Designing a minibinder for a DUF2384 protein

The target is the DUF2384 domain-containing protein from Chitinophaga barathri.

Target sequence: MKRKNTTEKQVLLQEFLFSPKALAGLQHLPLQKRIQFVQAGISKVHLTEIKQMLHFDYDLLSRLLLITNRSMHLKKENDLFSTSVSDRIMAILELYSFGYEVMGGHADFHEWMRQPNERILKNTPLQMIGTHPGLLAVREVLTNIRFGQL

Starting minibinder, 68 residues: MTFRELKEAASAGRSSEDEQLDDVYEEARKSDSDEDRLRVAAMYALLIFDDDDEALDFVSRVQDRLRR

Predicted starting complex, target first:
Amino acid sequence: MKRKNTTEKQVLLQEFLFSPKALAGLQHLPLQKRIQFVQAGISKVHLTEIKQMLHFDYDLLSRLLLITNRSMHLKKENDLFSTSVSDRIMAILELYSFGYEVMGGHADFHEWMRQPNERILKNTPLQMIGTHPGLLAVREVLTNIRFGQL
Amino acid sequence: MTFRELKEAASAGRSSEDEQLDDVYEEARKSDSDEDRLRVAAMYALLIFDDDDEALDFVSRVQDRLRR
């Protein structure tokens, strides 16, 4: 049936989210494609790969996504997270995509995310991205690094 | 070639499909694993093509060239 072919095509194309080398392109994708990804939902197996790629531990992931460790454990590999949780995951991925480009490297950006930053009142970026306003504040700092130093 | 540069060239119509294939092939082959090469090719295809079928055809062409 053609439904399986469409789903298989989407699954193949969505694999780019799980490689740091490919993730840098995510922010350049058309908005509609990013919306479709969120609406399709992120699976548990994909979230596990994202966790590993972003160097998160489970306590941090639980706090950023507002889900319990127990809730994550109970999901099977192909179970999908809600649109709300998937939207949070996508927002974090988009921030990392931008940050990789701004910092010119994955390791440098990961370290930057862990350092206290004066422009966000000495919080670390990782402390801030658990809320939408905090995530916007971190993005603004990155934007100023990229464009404010011209 | 960065993702930004490739998207800008494709949007401006400055690249033929053969040139796009060459550019993406060269970027994908820089990865050390077949899995990462496929992921890079898929991201570039999504940047070039709005249609998922065209994107998948393009990924297949890159993959075929990587196997030569």
């Amino acid at each position: 049936m053609k439904r399986k072919n469409t789903t298989e095509k989407q699954v193949l194309l969505q694999e780019f989210l799980f490689s740091p080398k490919a993730l840098a392109g995510l922010q350049h994708l058309p908005l509609q494609k990013r919306i479709q990804f969120v609406q399709a939902g992120i699976s548990k197996v994909h979230l596990t790969e994202i966790k590993q790629m972003l160097h998160f531990d489970y306590d941090l992931l639980s706090r950023l996504l507002l889900i319990t460790n127990r809730s994550m454990h109970l999901k099977k590999e192909n179970d999908l997270f809600s649109t709300s949780v998937s939207d949070r995951i996508m927002a974090i991925l988009e921030l990392y995509s931008f940050g990789y480009e701004v910092m010119g490297g994955h390791a440098d950006f990961h370290e930057w995310m862990r350092q206290p930053n004066e422009r966000i009142l000495k919080n670390t970026p990782l402390q801030m991205i658990g809320t939408h306003p905090g995530l916007l504040a971190v993005r603004e700092v990155l934007t100023n690094i990229r464009f404010g130093q011209l | 070639m960065t993702f930004r540069e490739l998207k800008e060239a494709a949007s401006a119509g400055r690249s033929s499909e053969d040139e796009q294939l060459d550019d993406v092939y060269e970027e994908a082959r820089k990865s050390d694993s077949d899995e990462d090469r496929l992921r890079v090719a898929a991201m570039y295809a999504l940047l070039i093509f709005d249609d998922d079928d065209e994107a998948l055809d393009f990924v297949s062409r890159v993959q075929d060239r990587l196997r030569r």

All structures and binding effects here are computed, and it would take experiments to confirm them.

The first variant is R39N, and its predicted binding outlook is strongly positive. Arg39, on the binder's third helix, lies against the target's Glu15, Phe16, Phe18 and Ser19, forms salt bridges with Glu15 and Glu49, and hydrogen bonds to the Phe18 backbone. Asn39 keeps only the Phe16 contact, while the binder's Leu56 also reaches Phe16 and its Asp52 gains a hydrogen bond to the target's Gln10. A shorter side chain may let the helices seat better. This variant becomes the current lead.

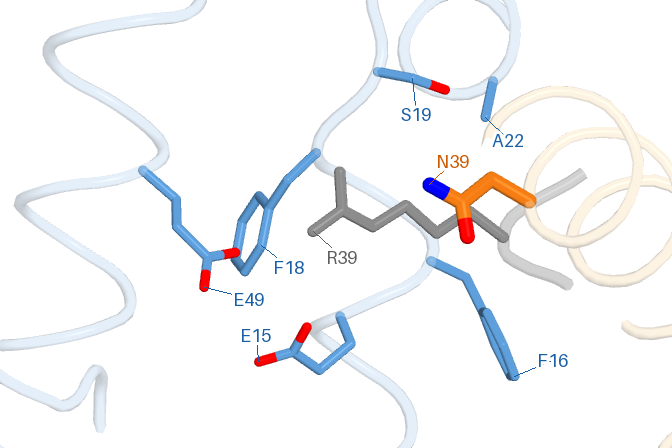
R39N beside the target's Glu15, Phe16, Ser19 and Glu49, with the old side chain gray, the new one orange and target residues blue. These views use one predicted model apiece and draw its polar contacts as dashes; the text goes by what most predictions agree on, which may be fewer bonds.

What F3Q and D52H together do to predicted binding is weaken it sharply. On the binder's first helix, Phe3 covers the target's Ala24, Gly25 and His28. On its fourth, Asp52 touches the target's Leu13, hydrogen bonds to Gln10 and pairs with Lys33. The variant has no reliable docked structure, and losing either the ring or the negative charge could be responsible.

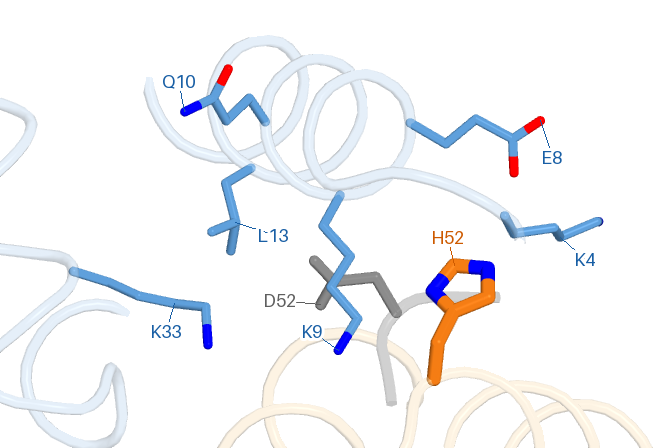
D52H with the target's Gln10, Leu13 and Lys33.

Introduced into the current lead, F3Y and R4A produce a predicted gain in binding. Tyr3 keeps the ring's packing, and its hydroxyl allows a hydrogen bond to the backbone of the target's Lys21. Ala4 only grazes the target's His28, giving up Arg4's packing there and its salt bridge to Glu101, but also removing a positive charge near the target's Arg146. Either change could help, and both carry forward.

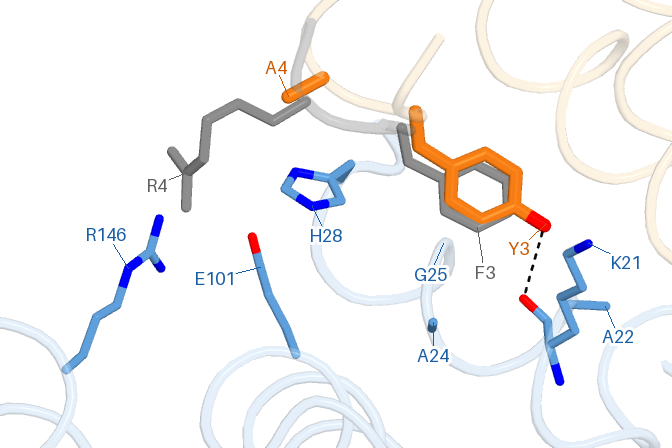
F3Y and R4A with the target's Lys21, His28, Glu101 and Arg146.

Next comes D53S, which is predicted to bind far more loosely than the current lead. Asp53, on the binder's fourth helix, forms a salt bridge with the target's Lys9. Serine still hydrogen bonds to that lysine but has no charge to offer, which probably matters. The binder's Leu56 also slips off the target's Phe16.

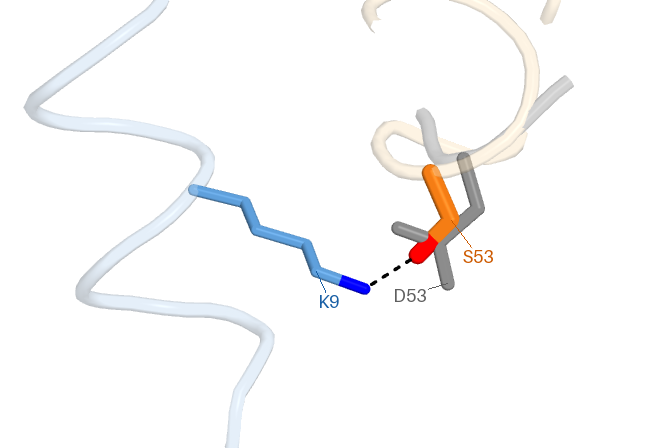
D53S with the target's Lys9.

K7R and D52P in the binder greatly weaken modelled binding, leaving no dependable pose. Lys7, on the first helix, hydrogen bonds to the backbone of the target's His28, and arginine may not reproduce that geometry. Proline removes Asp52's means of bonding to the target's Gln10 and Lys33, and restricts the backbone too. Their effects cannot be separated here.

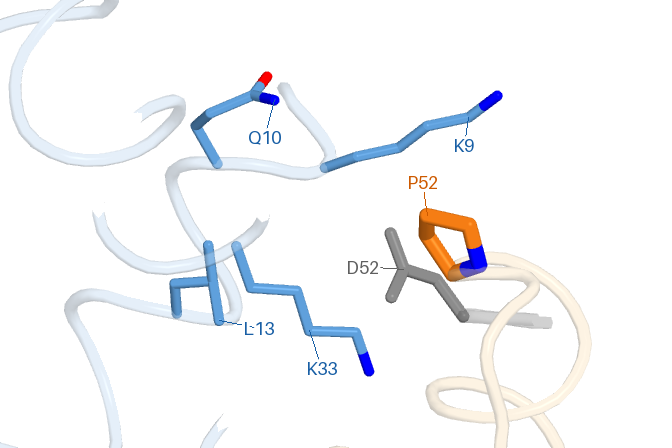
D52P with the target's Lys9, Gln10, Leu13 and Lys33.

For N39F, the predicted outlook is strongly negative. In the current lead, Asn39 touches the target's Phe16 and hydrogen bonds to Ser19. Phenylalanine spreads across the target's Glu15, Phe16, Phe18 and Ser19 but cannot make that bond, and the binder's Asp52 loses contact with the target's Lys9 and Gln10. As with arginine, bulk here seems to disturb the fit elsewhere.

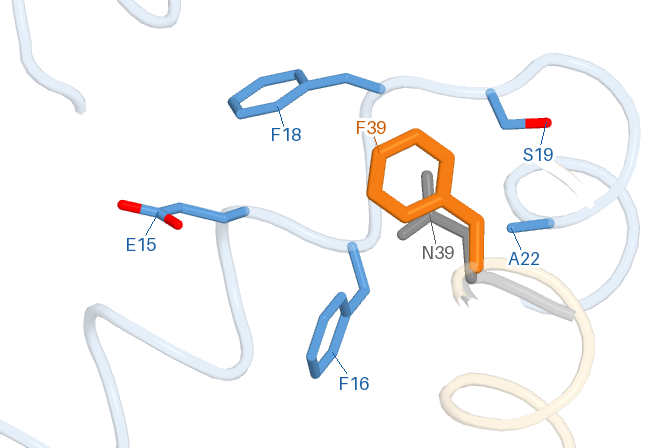
N39F with the target's Glu15, Phe16, Phe18 and Ser19.

What D36E and S60G do to predicted binding is strengthen it. Asp36, on the binder's third helix, hardly reaches the target's Ser19. Glutamate, one carbon longer, rests against Ser19 and Lys21 and hydrogen bonds to the Lys21 backbone. Binder position 60 has no lasting target contact as either serine or glycine. Extra reach is the likelier explanation, though untested alone, and both mutations join the current lead.

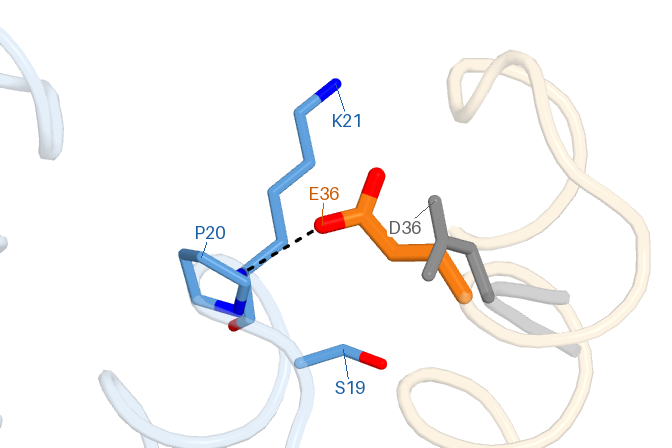
D36E with the target's Ser19, Pro20 and Lys21.

Added to the current lead, L47Y and L56A bring a large predicted loss, with no trustworthy pose. The binder's Leu47, on the third helix, sits against the target's His28 and Leu29, while its Leu56, on the fourth, covers the target's Leu13 and Phe16. Tyrosine may crowd the first patch, and alanine may leave the second bare.

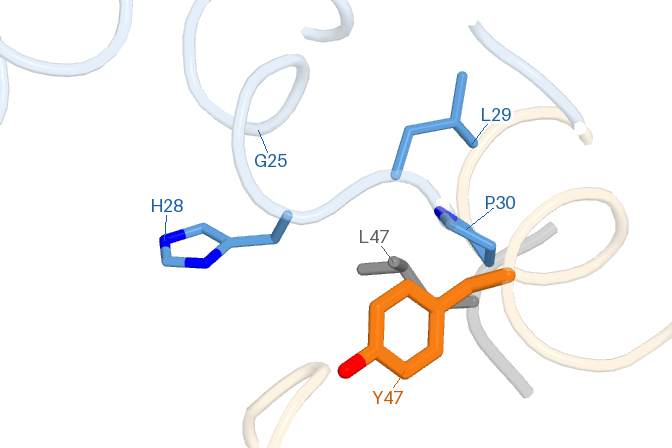
L47Y with the target's His28 and Leu29.

The variant combining K7S and V59I is a looser predicted binder than the current lead. Lys7 lies along the target's His28 and bonds to its backbone, whereas the short serine makes no lasting contact. Ile59, on the fourth helix, reaches the target's Phe16 as valine did not, but the binder's Leu56 leaves that ring. The pair seems to lose an anchor while merely trading hydrophobic contacts.

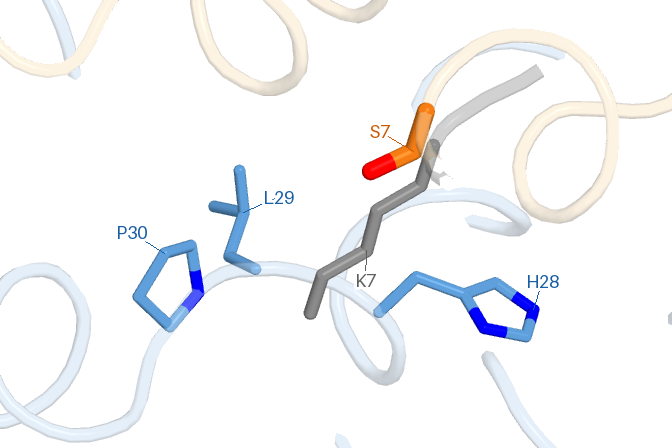
K7S with the target's His28, Leu29 and Pro30.

M43L and D53T sharply weaken computed binding, and no convincing complex emerges. Met43, on the binder's third helix, nestles among the target's Ala22, Gly25, Leu26 and Leu29, where branched leucine may fit less well than flexible methionine. Asp53 touches the target's Lys2 and pairs with Lys9. Threonine removes its charge, as serine did, so this loss need not come from Leu43.

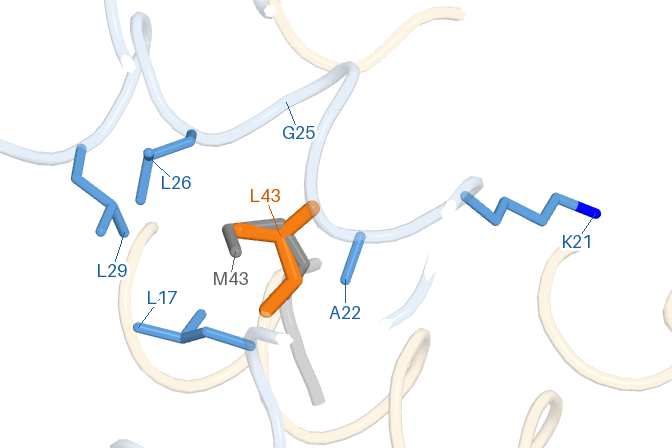
M43L with the target's Ala22, Gly25, Leu26 and Leu29.

The predicted outlook for E36L with V40I is strongly negative, again without a reliable pose. Leucine cannot replace Glu36's side-chain hydrogen bond to the backbone of the target's Lys21. One helical turn away, the binder's Val40 fits against the target's Lys21 and Ala22, and isoleucine may be too large there. Either could account for the loss.

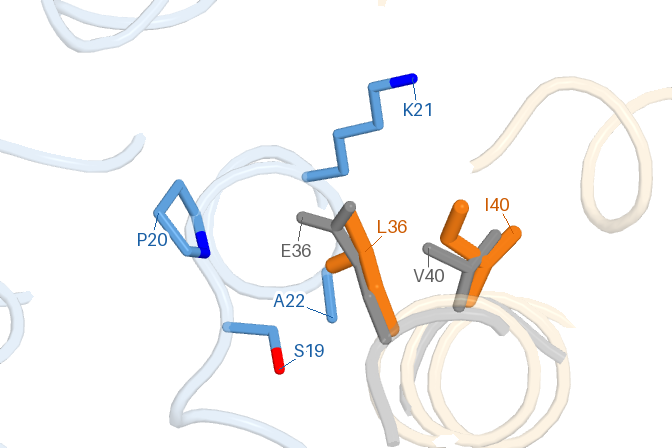
E36L and V40I, laid onto the earlier design's pose, with the target's Ser19, Lys21 and Ala22.

What S31G and E35D do to predicted binding is leave it about as it is. Ser31, in a binder loop, only brushes the target's Lys21, and glycine has no persistent contact. Glu35, on the third helix, sits near the like-charged Glu49 of the target, while the shorter aspartate just grazes Ser19. Both positions look peripheral, and the current lead stays.

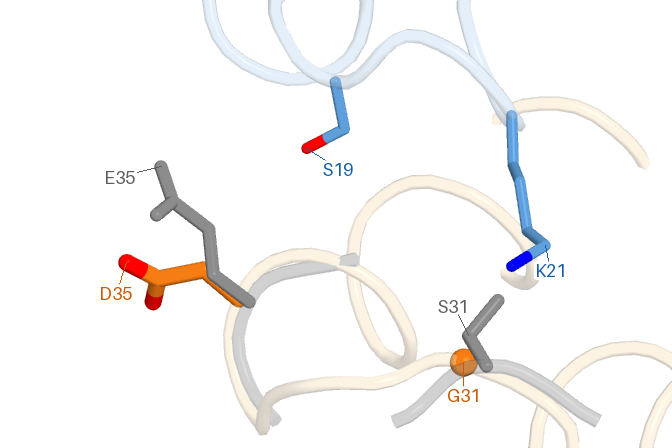
S31G and E35D with the target's Ser19 and Lys21.

Introduced together, K30S and L47M produce a large predicted loss, and the binder finds no dependable placement. Lys30, on its second helix, scarcely meets the target's Lys21, whereas Leu47 is seated on the target's His28 and Leu29. That makes the loss of leucine's shape the stronger suspect, although position 47 is not changed alone.

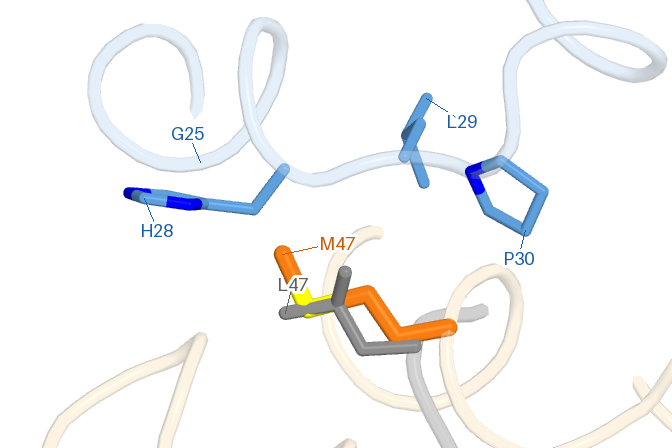
L47M with the target's His28 and Leu29.

With L38V, the binder is predicted to hold the target about as tightly as the current lead. Leucine and valine at this third-helix position both touch the target's Phe16, so the smaller hydrophobic side chain appears sufficient. The current lead keeps leucine.

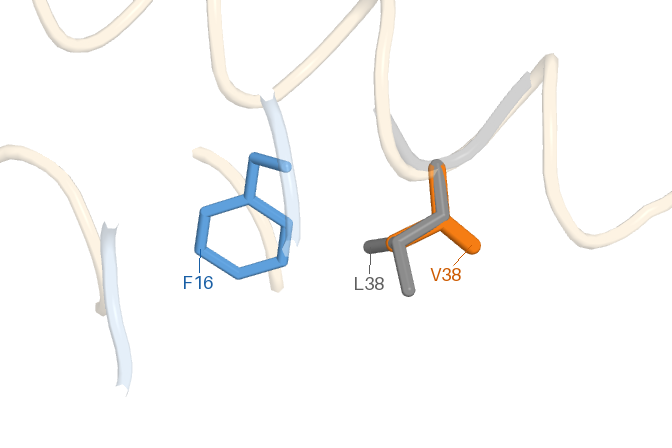
L38V with the target's Phe16.

A4Y in the binder weakens predicted binding. Tyr4 packs against the target's His28, which alanine only skims, but the binder's Tyr3 loses that same histidine and its Glu36 loses the bond to the target's Lys21 backbone. The new ring appears to displace more useful contacts.

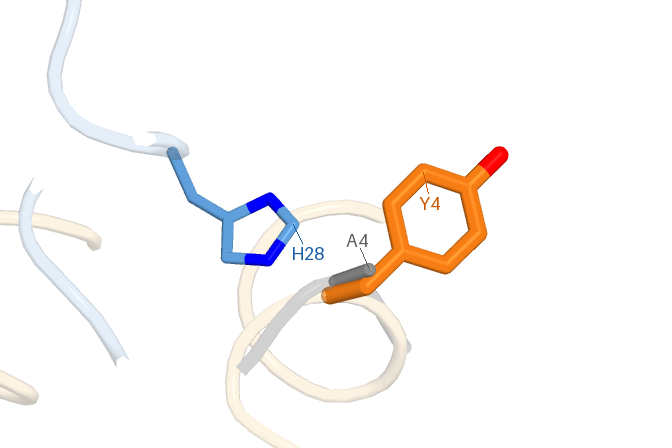
A4Y with the target's His28.

For A4T with L56N, the predicted outlook is strongly negative. Thr4 gains a hydrogen bond to the target's His28. Asn56 leaves the target's Leu13 and Phe16, settling by Gln10 and Val11 and bonding to the Lys9 and Val11 backbones. The binder's Tyr3 and Glu36 lose the same contacts as with A4Y. New polar bonds seem a poor exchange for hydrophobic packing, though both mutations may contribute.

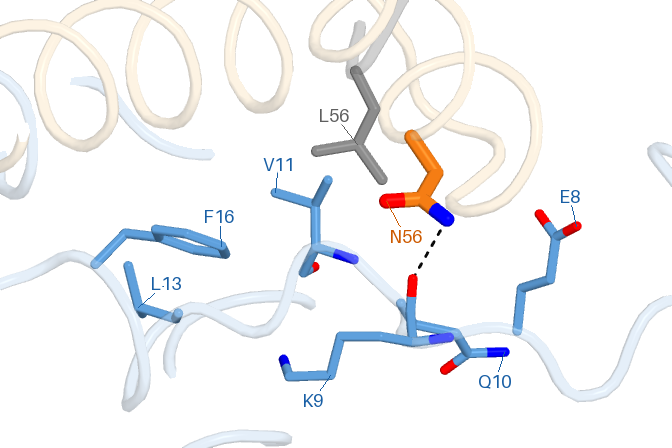
L56N with the target's Lys9, Gln10, Val11, Leu13 and Phe16.

What the reversal N39R does to predicted binding is weaken it. Arginine regains its salt bridges with the target's Glu15 and Glu49 and bonds to the Glu15 and Phe18 backbones. It lacks asparagine's hydrogen bond to Ser19, however, and the binder's Tyr3 comes off the target's His28. Again, attractive charge pairs do not seem to compensate for a long side chain here.

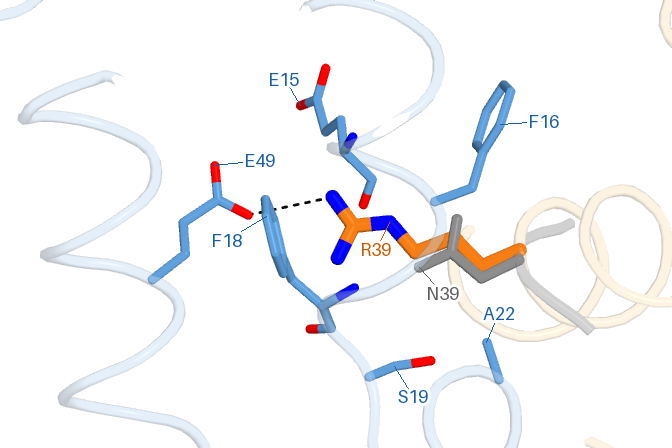
N39R with the target's Glu15, Phe18, Ser19 and Glu49.

Placed in the current lead together, K7R and N39R produce a predicted loss in binding. Arg7 rests on the target's Pro30, giving up lysine's packing and backbone bond at His28. Arg39 makes its salt bridges and this time also bonds to the target's Ser19, so keeping that bond is not enough. Since N39R is unfavorable alone, the cost of K7R remains unclear.

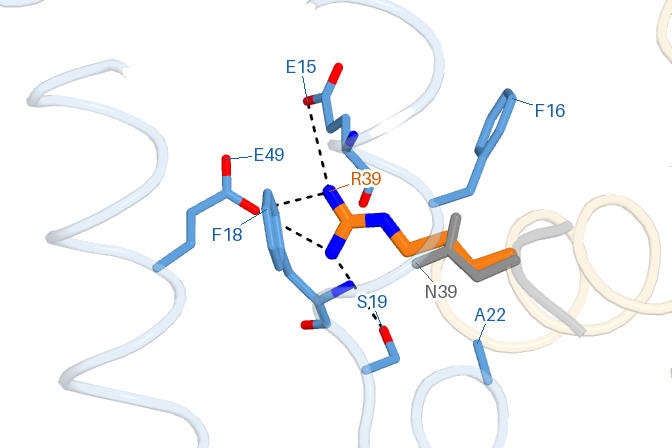
N39R with the target's Glu15, Phe16, Ser19 and Glu49.

The best design overall carries F3Y, R4A, D36E, R39N and S60G. It has a confidently modelled interface and is predicted to bind far better than the starting design.

Final sequence: MTYAELKEAASAGRSSEDEQLDDVYEEARKSDSDEERLNVAAMYALLIFDDDDEALDFVGRVQDRLRR

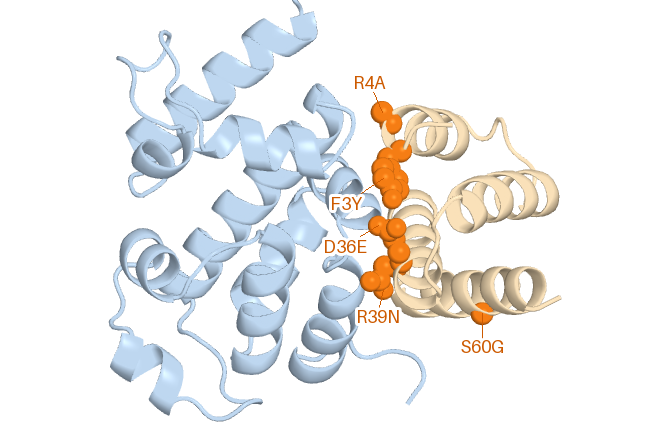
The final complex, with the target pale blue, the binder pale orange and side chains that differ from the start as orange spheres.

The predictions favor a binder with a closely fitted hydrophobic center: Val40 and Met43 against the target's stretch from Lys21 to Leu29, Leu47 on His28 and Leu29, and Leu56 on Leu13 and Phe16. Binder position 38 accepts leucine or valine. Around this center, they favor a compact polar asparagine at 39, a glutamate at 36 that reaches the target's Lys21 backbone, and aspartates at 52 and 53 facing the target's Lys33 and Lys9. On the first helix, Tyr3, a small Ala4 and Lys7 suit the surface around the target's His28.

The evidence is firmest at binder positions 4, 39 and 53, where mutations are tested singly, while most other preferences are inferred from pairs. The predictions argue against a large ring at 4, arginine or phenylalanine at 39, neutralizing Asp53, and reshaping the hydrophobic center, even when the replacement makes new contacts of its own.